# A nanobody interface with a DUF4440 protein

The target is a DUF4440 domain-containing protein from Bacillota, possibly a single domain of it, and the binder is a 121-residue nanobody.

Target sequence: MKEKILTLEKNLYKLEYISNKEWLEKIIDNNFSECGKSGYLFYKKDTIESLLECTEDRPIKIYNYEYKKIDEKTYLVHYITKSQDKIYYRTSIWINNLELKLLYHQATEFHEKIDLIEY

Starting nanobody: QVQLVESGGGSVQAGGSLRLSCAASGYTLSTRAVAWFRQAPGKGDERVAVIFSASGRTNYADSVKGRFTISQDNAKNTVYLQMNSLKPEDTALYYCASPPASPFLDEDPNWGQGTQVTVSS

Modelled complex:
Amino acid sequence: MKEKILTLEKNLYKLEYISNKEWLEKIIDNNFSECGKSGYLFYKKDTIESLLECTEDRPIKIYNYEYKKIDEKTYLVHYITKSQDKIYYRTSIWINNLELKLLYHQATEFHEKIDLIEY
Amino acid sequence: QVQLVESGGGSVQAGGSLRLSCAASGYTLSTRAVAWFRQAPGKGDERVAVIFSASGRTNYADSVKGRFTISQDNAKNTVYLQMNSLKPEDTALYYCASPPASPFLDEDPNWGQGTQVTVSS
Repeated sequence: MKEKILTLEKNLYKLEYISNKEWLEKIIDNNFSECGKSGYLFYKKDTIESLLECTEDRPIKIYNYEYKKIDEKTYLVHYITKSQDKIYYRTSIWINNLELKLLYHQATEFHEKIDLIEY
Repeated sequence: QVQLVESGGGSVQAGGSLRLSCAASGYTLSTRAVAWFRQAPGKGDERVAVIFSASGRTNYADSVKGRFTISQDNAKNTVYLQMNSLKPEDTALYYCASPPASPFLDEDPNWGQGTQVTVSS
């Protein structure tokens, strides 16, 4: 499960996957929400439409990946991404009812010094 | 160099109409979502309207729904905000941004500087 979720998180930063509407509809829970640097909530439909607008690959790497099963069906992950001069601490919640789906994502600008370990 | 420039602001009586424009240079608006924001005196920013380029889908804040319409003219690389039935509480600095992107895109939007709208009673 740890590696499966890491792969899914990596794929959400790859043009090949985020250009596939059918895949996005399958992997994102209907009750999904996210919030990042804009400070505004995005719901499933907003996120899918935003991702489908991307036409360029972006070299985003995942650092310091942490994984925790918090109950029978619920998984919490944290990781860091780097963009230009800034690093972002990310939190995702995945739910494995009949299928594994992304329920929540948060991105917060991170200001502490930390050693980045690529995963 | 990317620039977003708003225009069409001004003073109007309550019940009146204005059309704001967001024109881009160095950036193609038709490929990305565009949002209009407003900042009223002493208040935080409010996202009033969004248009998504892929679907043409629009979203509106409840405070402006039914009164404001966002649209795009790809030939002019411009997005509009038609504001009807204006109220004094619509008084704000209006500005556009593109794209208001999912955190997974890890993008900073490009922001305009804004155009002032003043609605008197």

In the starting design, the binder's CDR3 loop reaches between the target's helices and strands, placing Phe104 in a largely hydrophobic pocket while Asp106 and Asp108 pair with the target's Arg90 and Lys37. CDR1 and CDR2 lie along the target helix bearing Asp46, Glu49 and Glu53.

Every structure here, and every gain, loss or lack of change, is a computed estimate rather than a measurement. Each variant is built on and compared with the current lead, initially the starting design. Numbering runs sequentially along each chain, without an antibody scheme.

## The CDR2 and CDR3 loops

The first variant combines Thr58Ile in CDR2 with Pro99Glu in CDR3, where neither original residue makes a steady contact. Predicted affinity increases, and this becomes the current lead. Ile58 stays uninvolved, while Glu99 hydrogen-bonds to the target's Ser38. Neighboring contacts rearrange too, with the binder's Arg47 now bonding to target Tyr40. The new polar contacts may help, but the two edits cannot be credited separately.

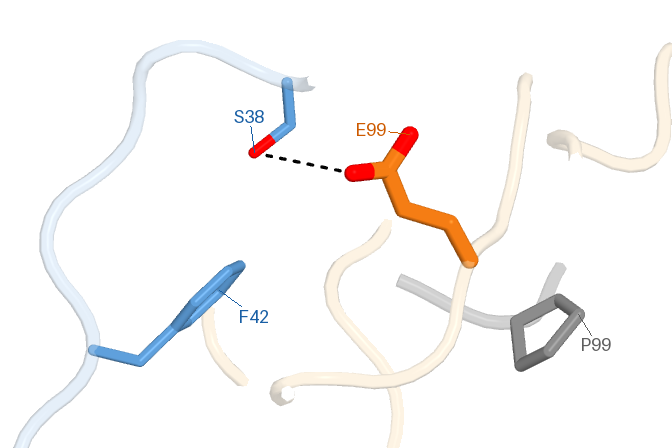
Pro99Glu beside target Ser38 and Phe42, with the old side chain in gray, the new one in orange and target residues in blue. Each close-up shows one of several predicted models, with close polar atoms joined by dashes; the text follows the consensus of the predictions, so the two can differ.

Arg57Lys comes paired with Ala101Gly. In the current lead, Arg57 forms a salt bridge with target Asp46, bonds to the Leu41 backbone and rests on Tyr43; Ala101 sits against target Phe42 and Asp46, its backbone bonded to Ser50. The variant is expected to be a much weaker binder. Both replacements only graze the target. Lysine keeps the charge but lacks arginine's broad hydrogen-bonding group, one possible source of the loss.

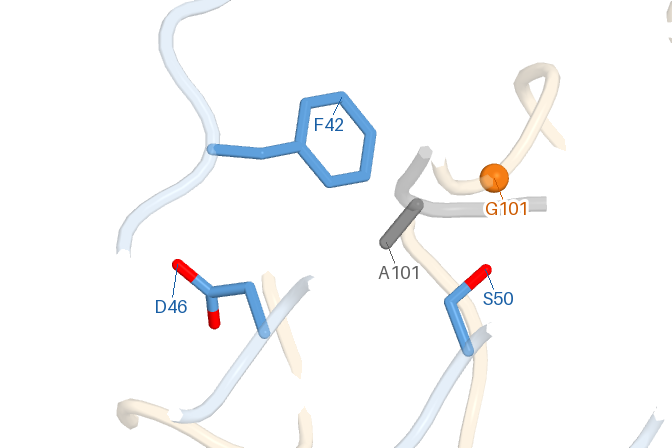
Ala101Gly with target Phe42, Asp46 and Ser50.

Next are Val50Ser and Phe104Trp. Val50 leans on target Tyr40, while Phe104 nestles among target Leu12, Tyr13, Glu34, Leu102 and His105 and bonds through its backbone to Arg58. The predicted effect is strongly negative. Ser50 of the binder bonds to Tyr40 and Trp104 to Glu34, but the Arg58 bond disappears, as does Ala101's bond to target Ser50. The larger ring may displace the loop, though losing valine's hydrophobic surface could also matter.

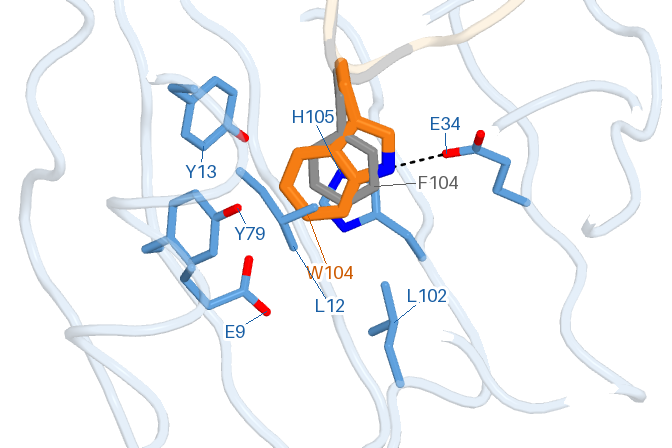
Phe104Trp among target Glu9, Leu12, Tyr13, Glu34, Tyr79, Leu102 and His105.

## Around the target's Tyr40 and Phe42

Ala33Ser alters a CDR1 residue that lies against target Phe42. This edit is expected to reduce affinity. Serine keeps the contact, so the contacts offer little explanation; perhaps its hydroxyl is poorly satisfied beside an aromatic ring.

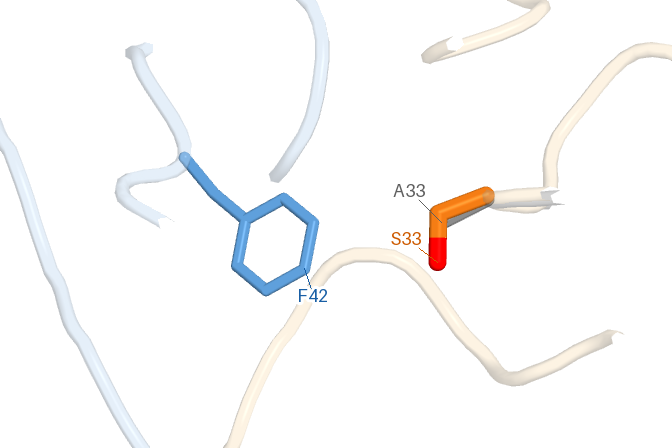
Ala33Ser beside target Phe42.

Arg57Met and Asp106Asn neutralize two charges. Arg57 pairs with target Asp46, and Asp106 pairs with target Arg90 while bonding to Ser83 and touching Tyr88. Predicted affinity decreases sharply. Met57 only brushes target Tyr43, and Asn106 hardly reaches target Arg58. Losing both salt bridges is the likely cause, though their shares are unknown.

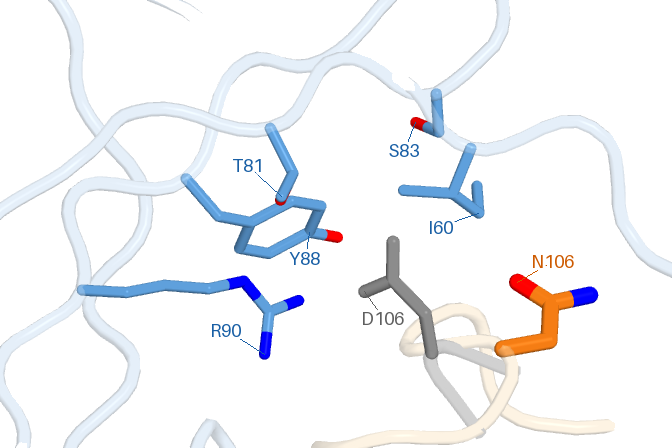
Asp106Asn with target Ile60, Thr81, Ser83, Tyr88 and Arg90.

Another variant joins Ala33His, at the contact with target Phe42, to Arg57Pro, at the contacts with target Leu41, Tyr43 and Asp46. It is far inferior by the score. His33 still meets Phe42, but Pro57 lies on target Tyr40, which loses its contacts with the binder's Arg47 and Val50. Proline cannot replace arginine's bonds, and either edit could contribute to the shifted fit.

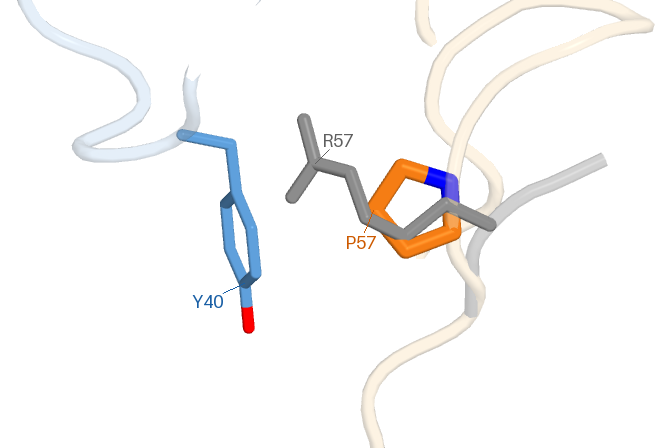
Arg57Pro near target Tyr40, with the old binder laid onto the new pose.

Arg57Phe and Glu99Arg replace the partners of target Asp46 and Ser38, respectively. A much weaker binder is expected. Phe57 moves against target Lys45 and Glu49, and Arg99 finds no steady partner. The binder's Phe52 and Ser55 also let go of target Tyr40 and Asp46, suggesting that the new packing cannot make up for a disrupted polar network.

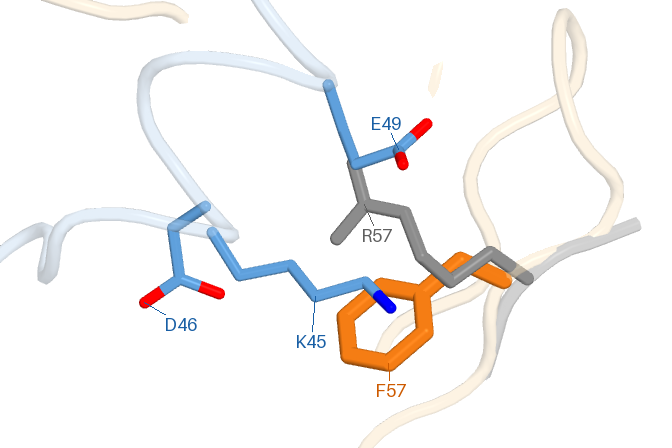
Arg57Phe with target Lys45, Asp46 and Glu49, the old binder superimposed on the new pose.

Phe52Tyr and Glu99Tyr introduce two tyrosines. Phe52 lies against target Tyr40 and Phe42, and Glu99 bonds to target Ser38. The predicted effect is negative. Tyr52 keeps both aromatic contacts, while Tyr99 rests on Ser38 and Tyr40 without a hydrogen bond. The binder's Pro103 loses touch with Phe42, so the added bulk may disturb the fit.

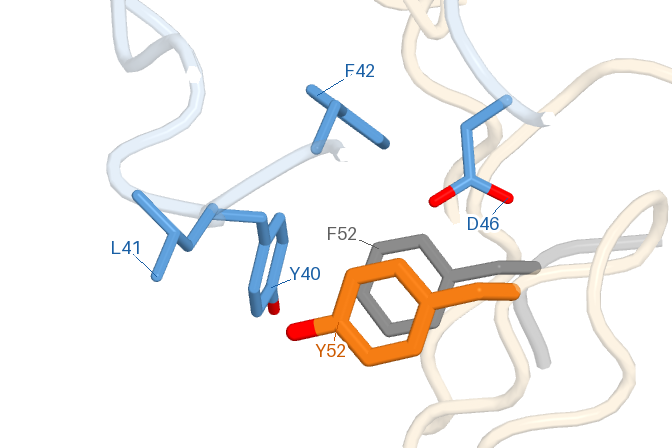
Phe52Tyr with target Tyr40, Leu41, Phe42 and Asp46.

## The CDR3 tip and CDR1

Phe104Val shrinks the residue in the pocket by target Leu12 and Tyr13, and Asp108Gly removes the partner of target Lys37. Together they are expected to reduce affinity greatly. The prediction settles on no reliable arrangement, so new contacts cannot be read. An underfilled pocket and a missing salt bridge are both plausible causes.

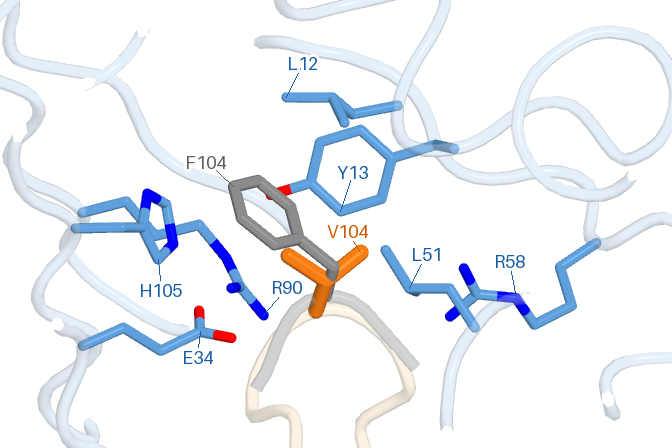
Phe104Val with target Leu12, Tyr13, Glu34, Leu51, Arg58, Arg90 and His105.

Thr31Ser trims a methyl group from a CDR1 residue touching target Glu49 and Glu53. The variant is expected to be a stronger binder and becomes the current lead. Ser31 keeps both contacts, and the binder's Ala33 and Glu99 now reach target Tyr40, although Asp106 loses its bond to target Ser83. The smaller side chain may let the surfaces settle together.

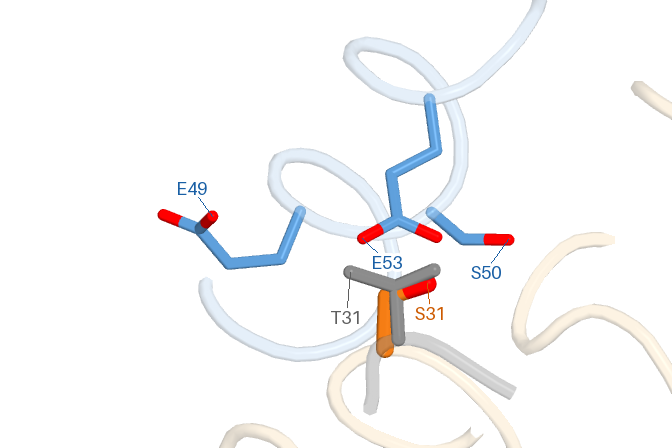
Thr31Ser beside target Glu49, Ser50 and Glu53.

Ala35Val enlarges a residue that scarcely reaches target Tyr40. Predicted affinity is essentially unchanged, and the current lead stays. Val35 does pack against Tyr40, but the binder's Ala33 and Arg47 stop doing so, apparently an even trade.

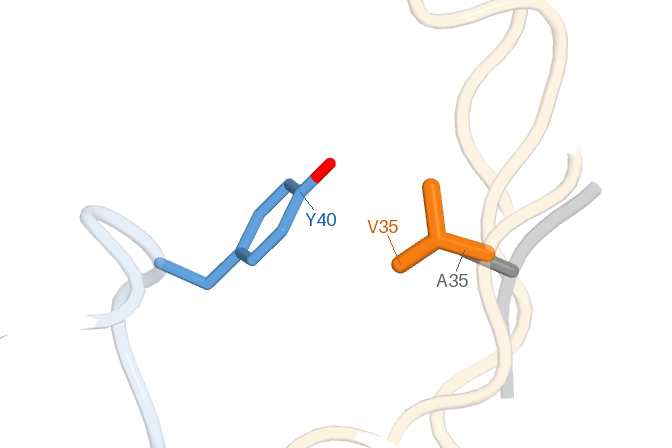
Ala35Val beside target Tyr40.

Phe104Trp returns with Leu105Glu. Phe104 fills the pocket, and Leu105 covers target Ser50, Leu51 and Cys54. The predicted effect is heavily negative. Trp104 extends to target Phe32, Thr47 and Leu51, and Glu105 trades leucine's packing for a salt bridge with target Arg58. The binder's Ser102 loses its bond to target Glu34. These new contacts probably cost the loop its snug fit.

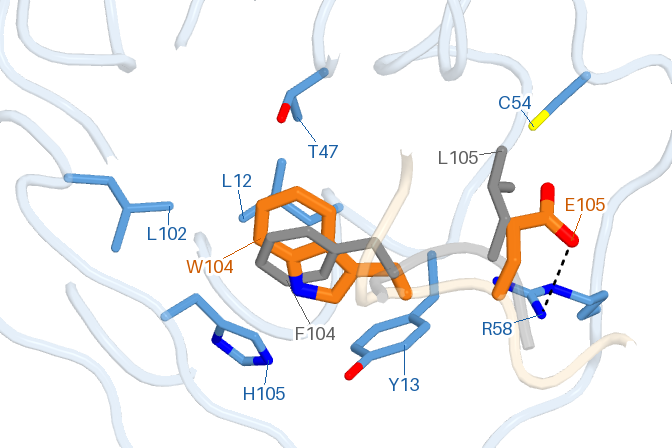
Phe104Trp and Leu105Glu with target Leu12, Tyr13, Thr47, Cys54, Arg58, Leu102 and His105.

## CDR2 and the flanks of the pocket

Ala54Val adds bulk where CDR2 touches target Glu49. Predicted affinity decreases. Val54 reaches target Lys45 and Asp46 as well, but the binder's Ser55 now bonds to Asp46 through its backbone instead of its side chain, and Ala33 and Glu99 leave target Tyr40. A branched hydrophobic group may sit awkwardly on this charged helix.

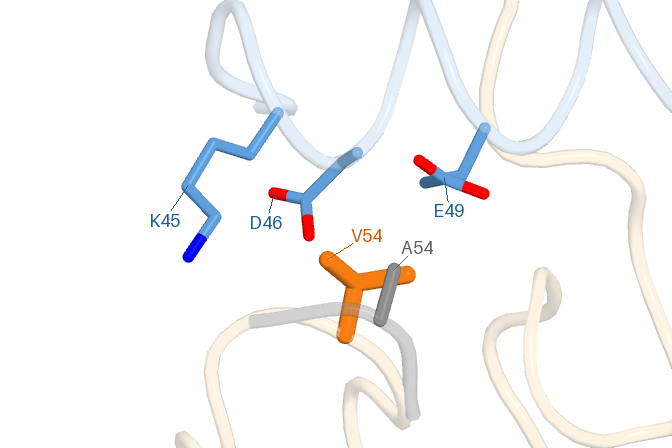
Ala54Val with target Lys45, Asp46 and Glu49.

Pro103Phe and Phe104Asp move the aromatic ring one position earlier. Pro103 lies on target Glu34, Cys35, Gly36 and Phe42, its backbone bonded to Arg90, while Phe104 occupies the pocket. This variant is expected to bind far more weakly. Phe103 takes over the pocket and the bond to target Arg58, and Asp104 moves out to target Ser50 and Cys54. Filling the pocket seems insufficient when the loop slips out of register and gives up position 103's earlier contacts.

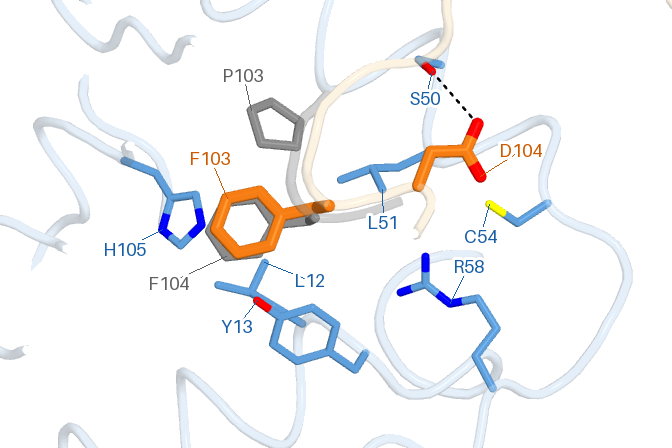
Pro103Phe and Phe104Asp with target Leu12, Tyr13, Ser50, Leu51, Cys54, Arg58 and His105, the old binder laid onto the new pose.

Glu107Leu replaces a residue in only marginal contact with target Lys37. The edit is expected to reduce affinity. Leu107 merely skims target Lys37 and Arg58, while the binder's Glu99 loses target Ser38 and Tyr40. Direct contacts explain little, but a negative charge may be useful near these basic residues.

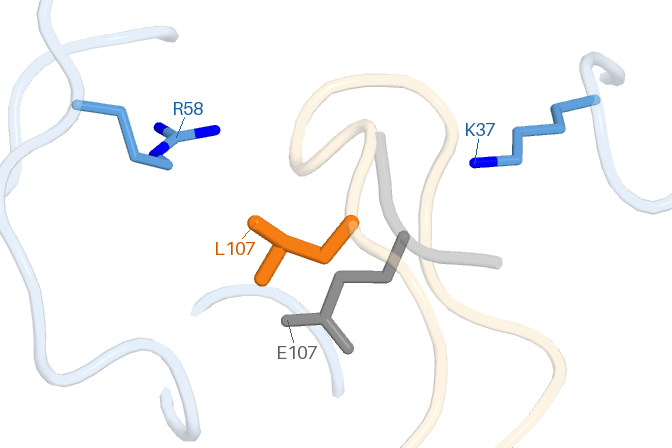
Glu107Leu near target Lys37 and Arg58.

Phe52Glu removes the ring against target Tyr40 and Phe42, and Ser55Gly removes the hydroxyl bonded to target Asp46. Predicted affinity falls steeply. Glu52 touches only Tyr40, Gly55 has no steady contact, and the binder's Arg57 loses its bond to target Leu41. CDR2 probably loosens as both supports go, and the new charge may be unwelcome near Asp46.

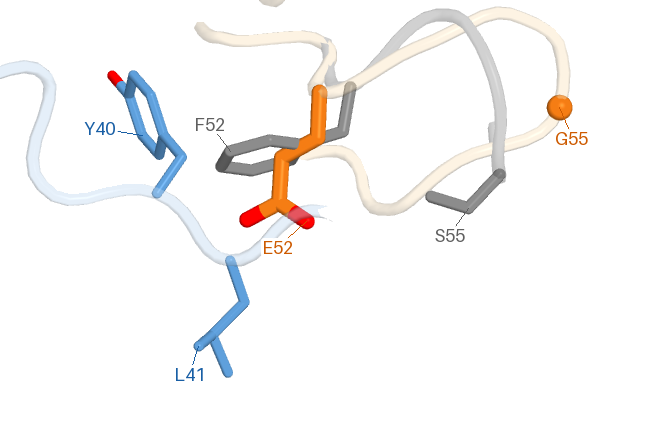
Phe52Glu and Ser55Gly with target Tyr40 and Leu41, the old binder superimposed on the new pose.

## CDR3 positions 101 to 104

Ala101Asn is combined with Phe104Trp, enlarging both the residue against target Phe42 and Asp46 and the one in the pocket. The result is far inferior by the score. Asn101 keeps alanine's contacts, and Trp104 reaches target Glu9 and bonds to Glu34, but the binder's Pro103 loses target Phe42. All the tryptophan variants fare badly, which suggests crowding, although each carries a second edit.

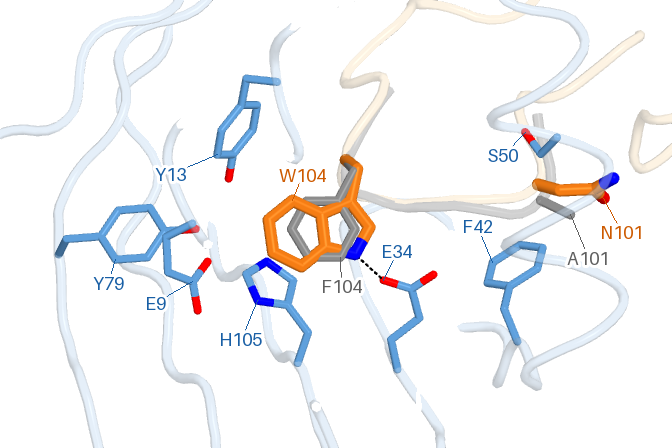
Phe104Trp and Ala101Asn with target Glu9, Tyr13, Glu34, Phe42, Ser50, Tyr79 and His105.

Ser102Leu accompanies Phe104Tyr. Ser102 bonds to target Glu34 and touches Thr47, next to Phe104 in its pocket. The pair is expected to reduce affinity substantially. Tyr104 bonds to target Glu9, Ser92 and His105, while Leu102 lies against target Phe42, Thr47 and Ser50 with no bond to Glu34. Leaving that carboxylate without serine's hydroxyl may be costly, and tyrosine's own effect remains unresolved.

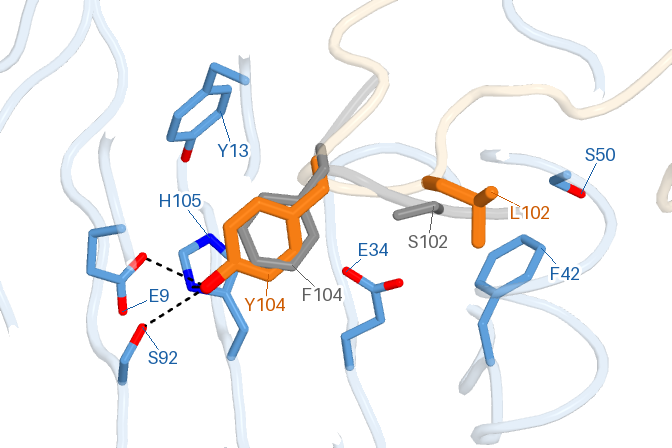
Phe104Tyr and Ser102Leu with target Glu9, Tyr13, Glu34, Phe42, Ser50, Ser92 and His105.

Ala101Gly now appears with Pro103Ala. Ala101 rests on target Phe42 and Asp46, and Pro103 on target Glu34 through Gly36 and on Phe42. The predicted effect is positive, and both edits carry forward. Gly101 and Ala103 shed packing but keep their backbone bonds to target Ser50 and Arg90. Replacing proline frees a backbone NH, and Ala103 gains a bond to target Glu34; the binder's Asp106 adds a backbone bond to target Lys37, while Glu99 loses its bond to target Ser38. Better backbone pairing may explain the gain. Gly101 also appeared in the much poorer Arg57Lys variant, so either the lysine was responsible there or glycine depends on its surroundings.

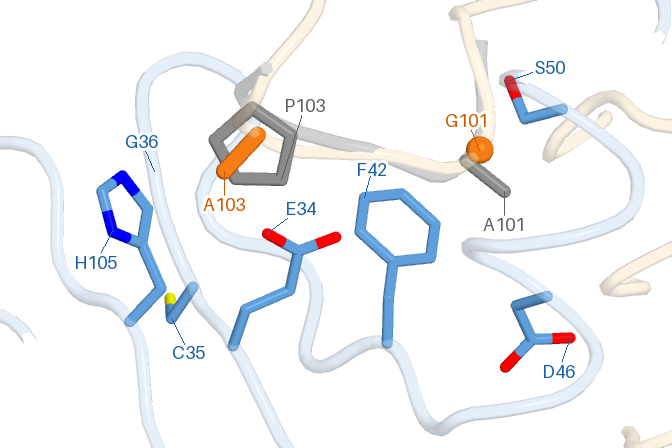
Pro103Ala and Ala101Gly with target Glu34, Cys35, Gly36, Phe42, Asp46, Ser50 and His105.

## The whole interface

This last variant is the best overall, carrying Thr31Ser, Thr58Ile, Pro99Glu, Ala101Gly and Pro103Ala. It is expected to be a much stronger binder than the starting design, and its interface is predicted with confidence.

Final nanobody: QVQLVESGGGSVQAGGSLRLSCAASGYTLSSRAVAWFRQAPGKGDERVAVIFSASGRINYADSVKGRFTISQDNAKNTVYLQMNSLKPEDTALYYCASEPGSAFLDEDPNWGQGTQVTVSS

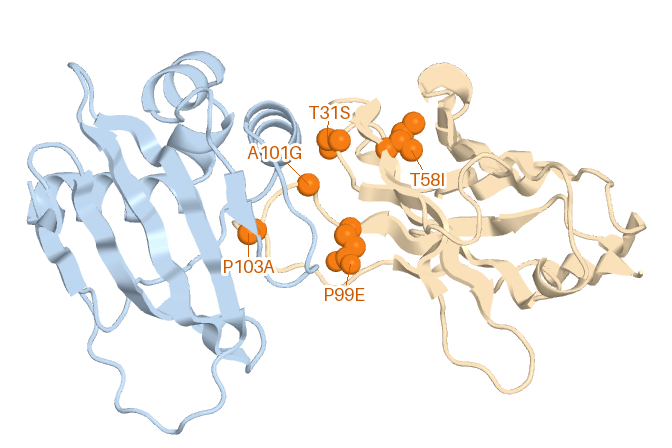
The final complex, with the target in pale blue, the binder in pale orange and side chains that differ from the start as orange spheres.

The predictions favor a CDR3 with phenylalanine at 104, in the pocket by the target's Leu12, Tyr13, Leu102 and His105, and leucine at 105 over target Leu51 and Cys54. Small residues at 101 to 103 let the backbone and Ser102 bond to target Glu34, Ser50 and Arg90. Acidic residues at 106 to 108 suit the region of target Arg90 and Lys37.

Elsewhere they favor Arg57 and Ser55 facing target Asp46, Phe52 and Ala33 against target Tyr40 and Phe42, Glu99 near target Ser38, and small side chains at 31 and 54 along the acidic helix.

They disfavor removing the salt bridges, resizing the pocket residue or moving it along the loop, and adding bulk merely to gain contacts. Much of this rests on paired edits, so the overall pattern is firmer than the verdict on any one residue.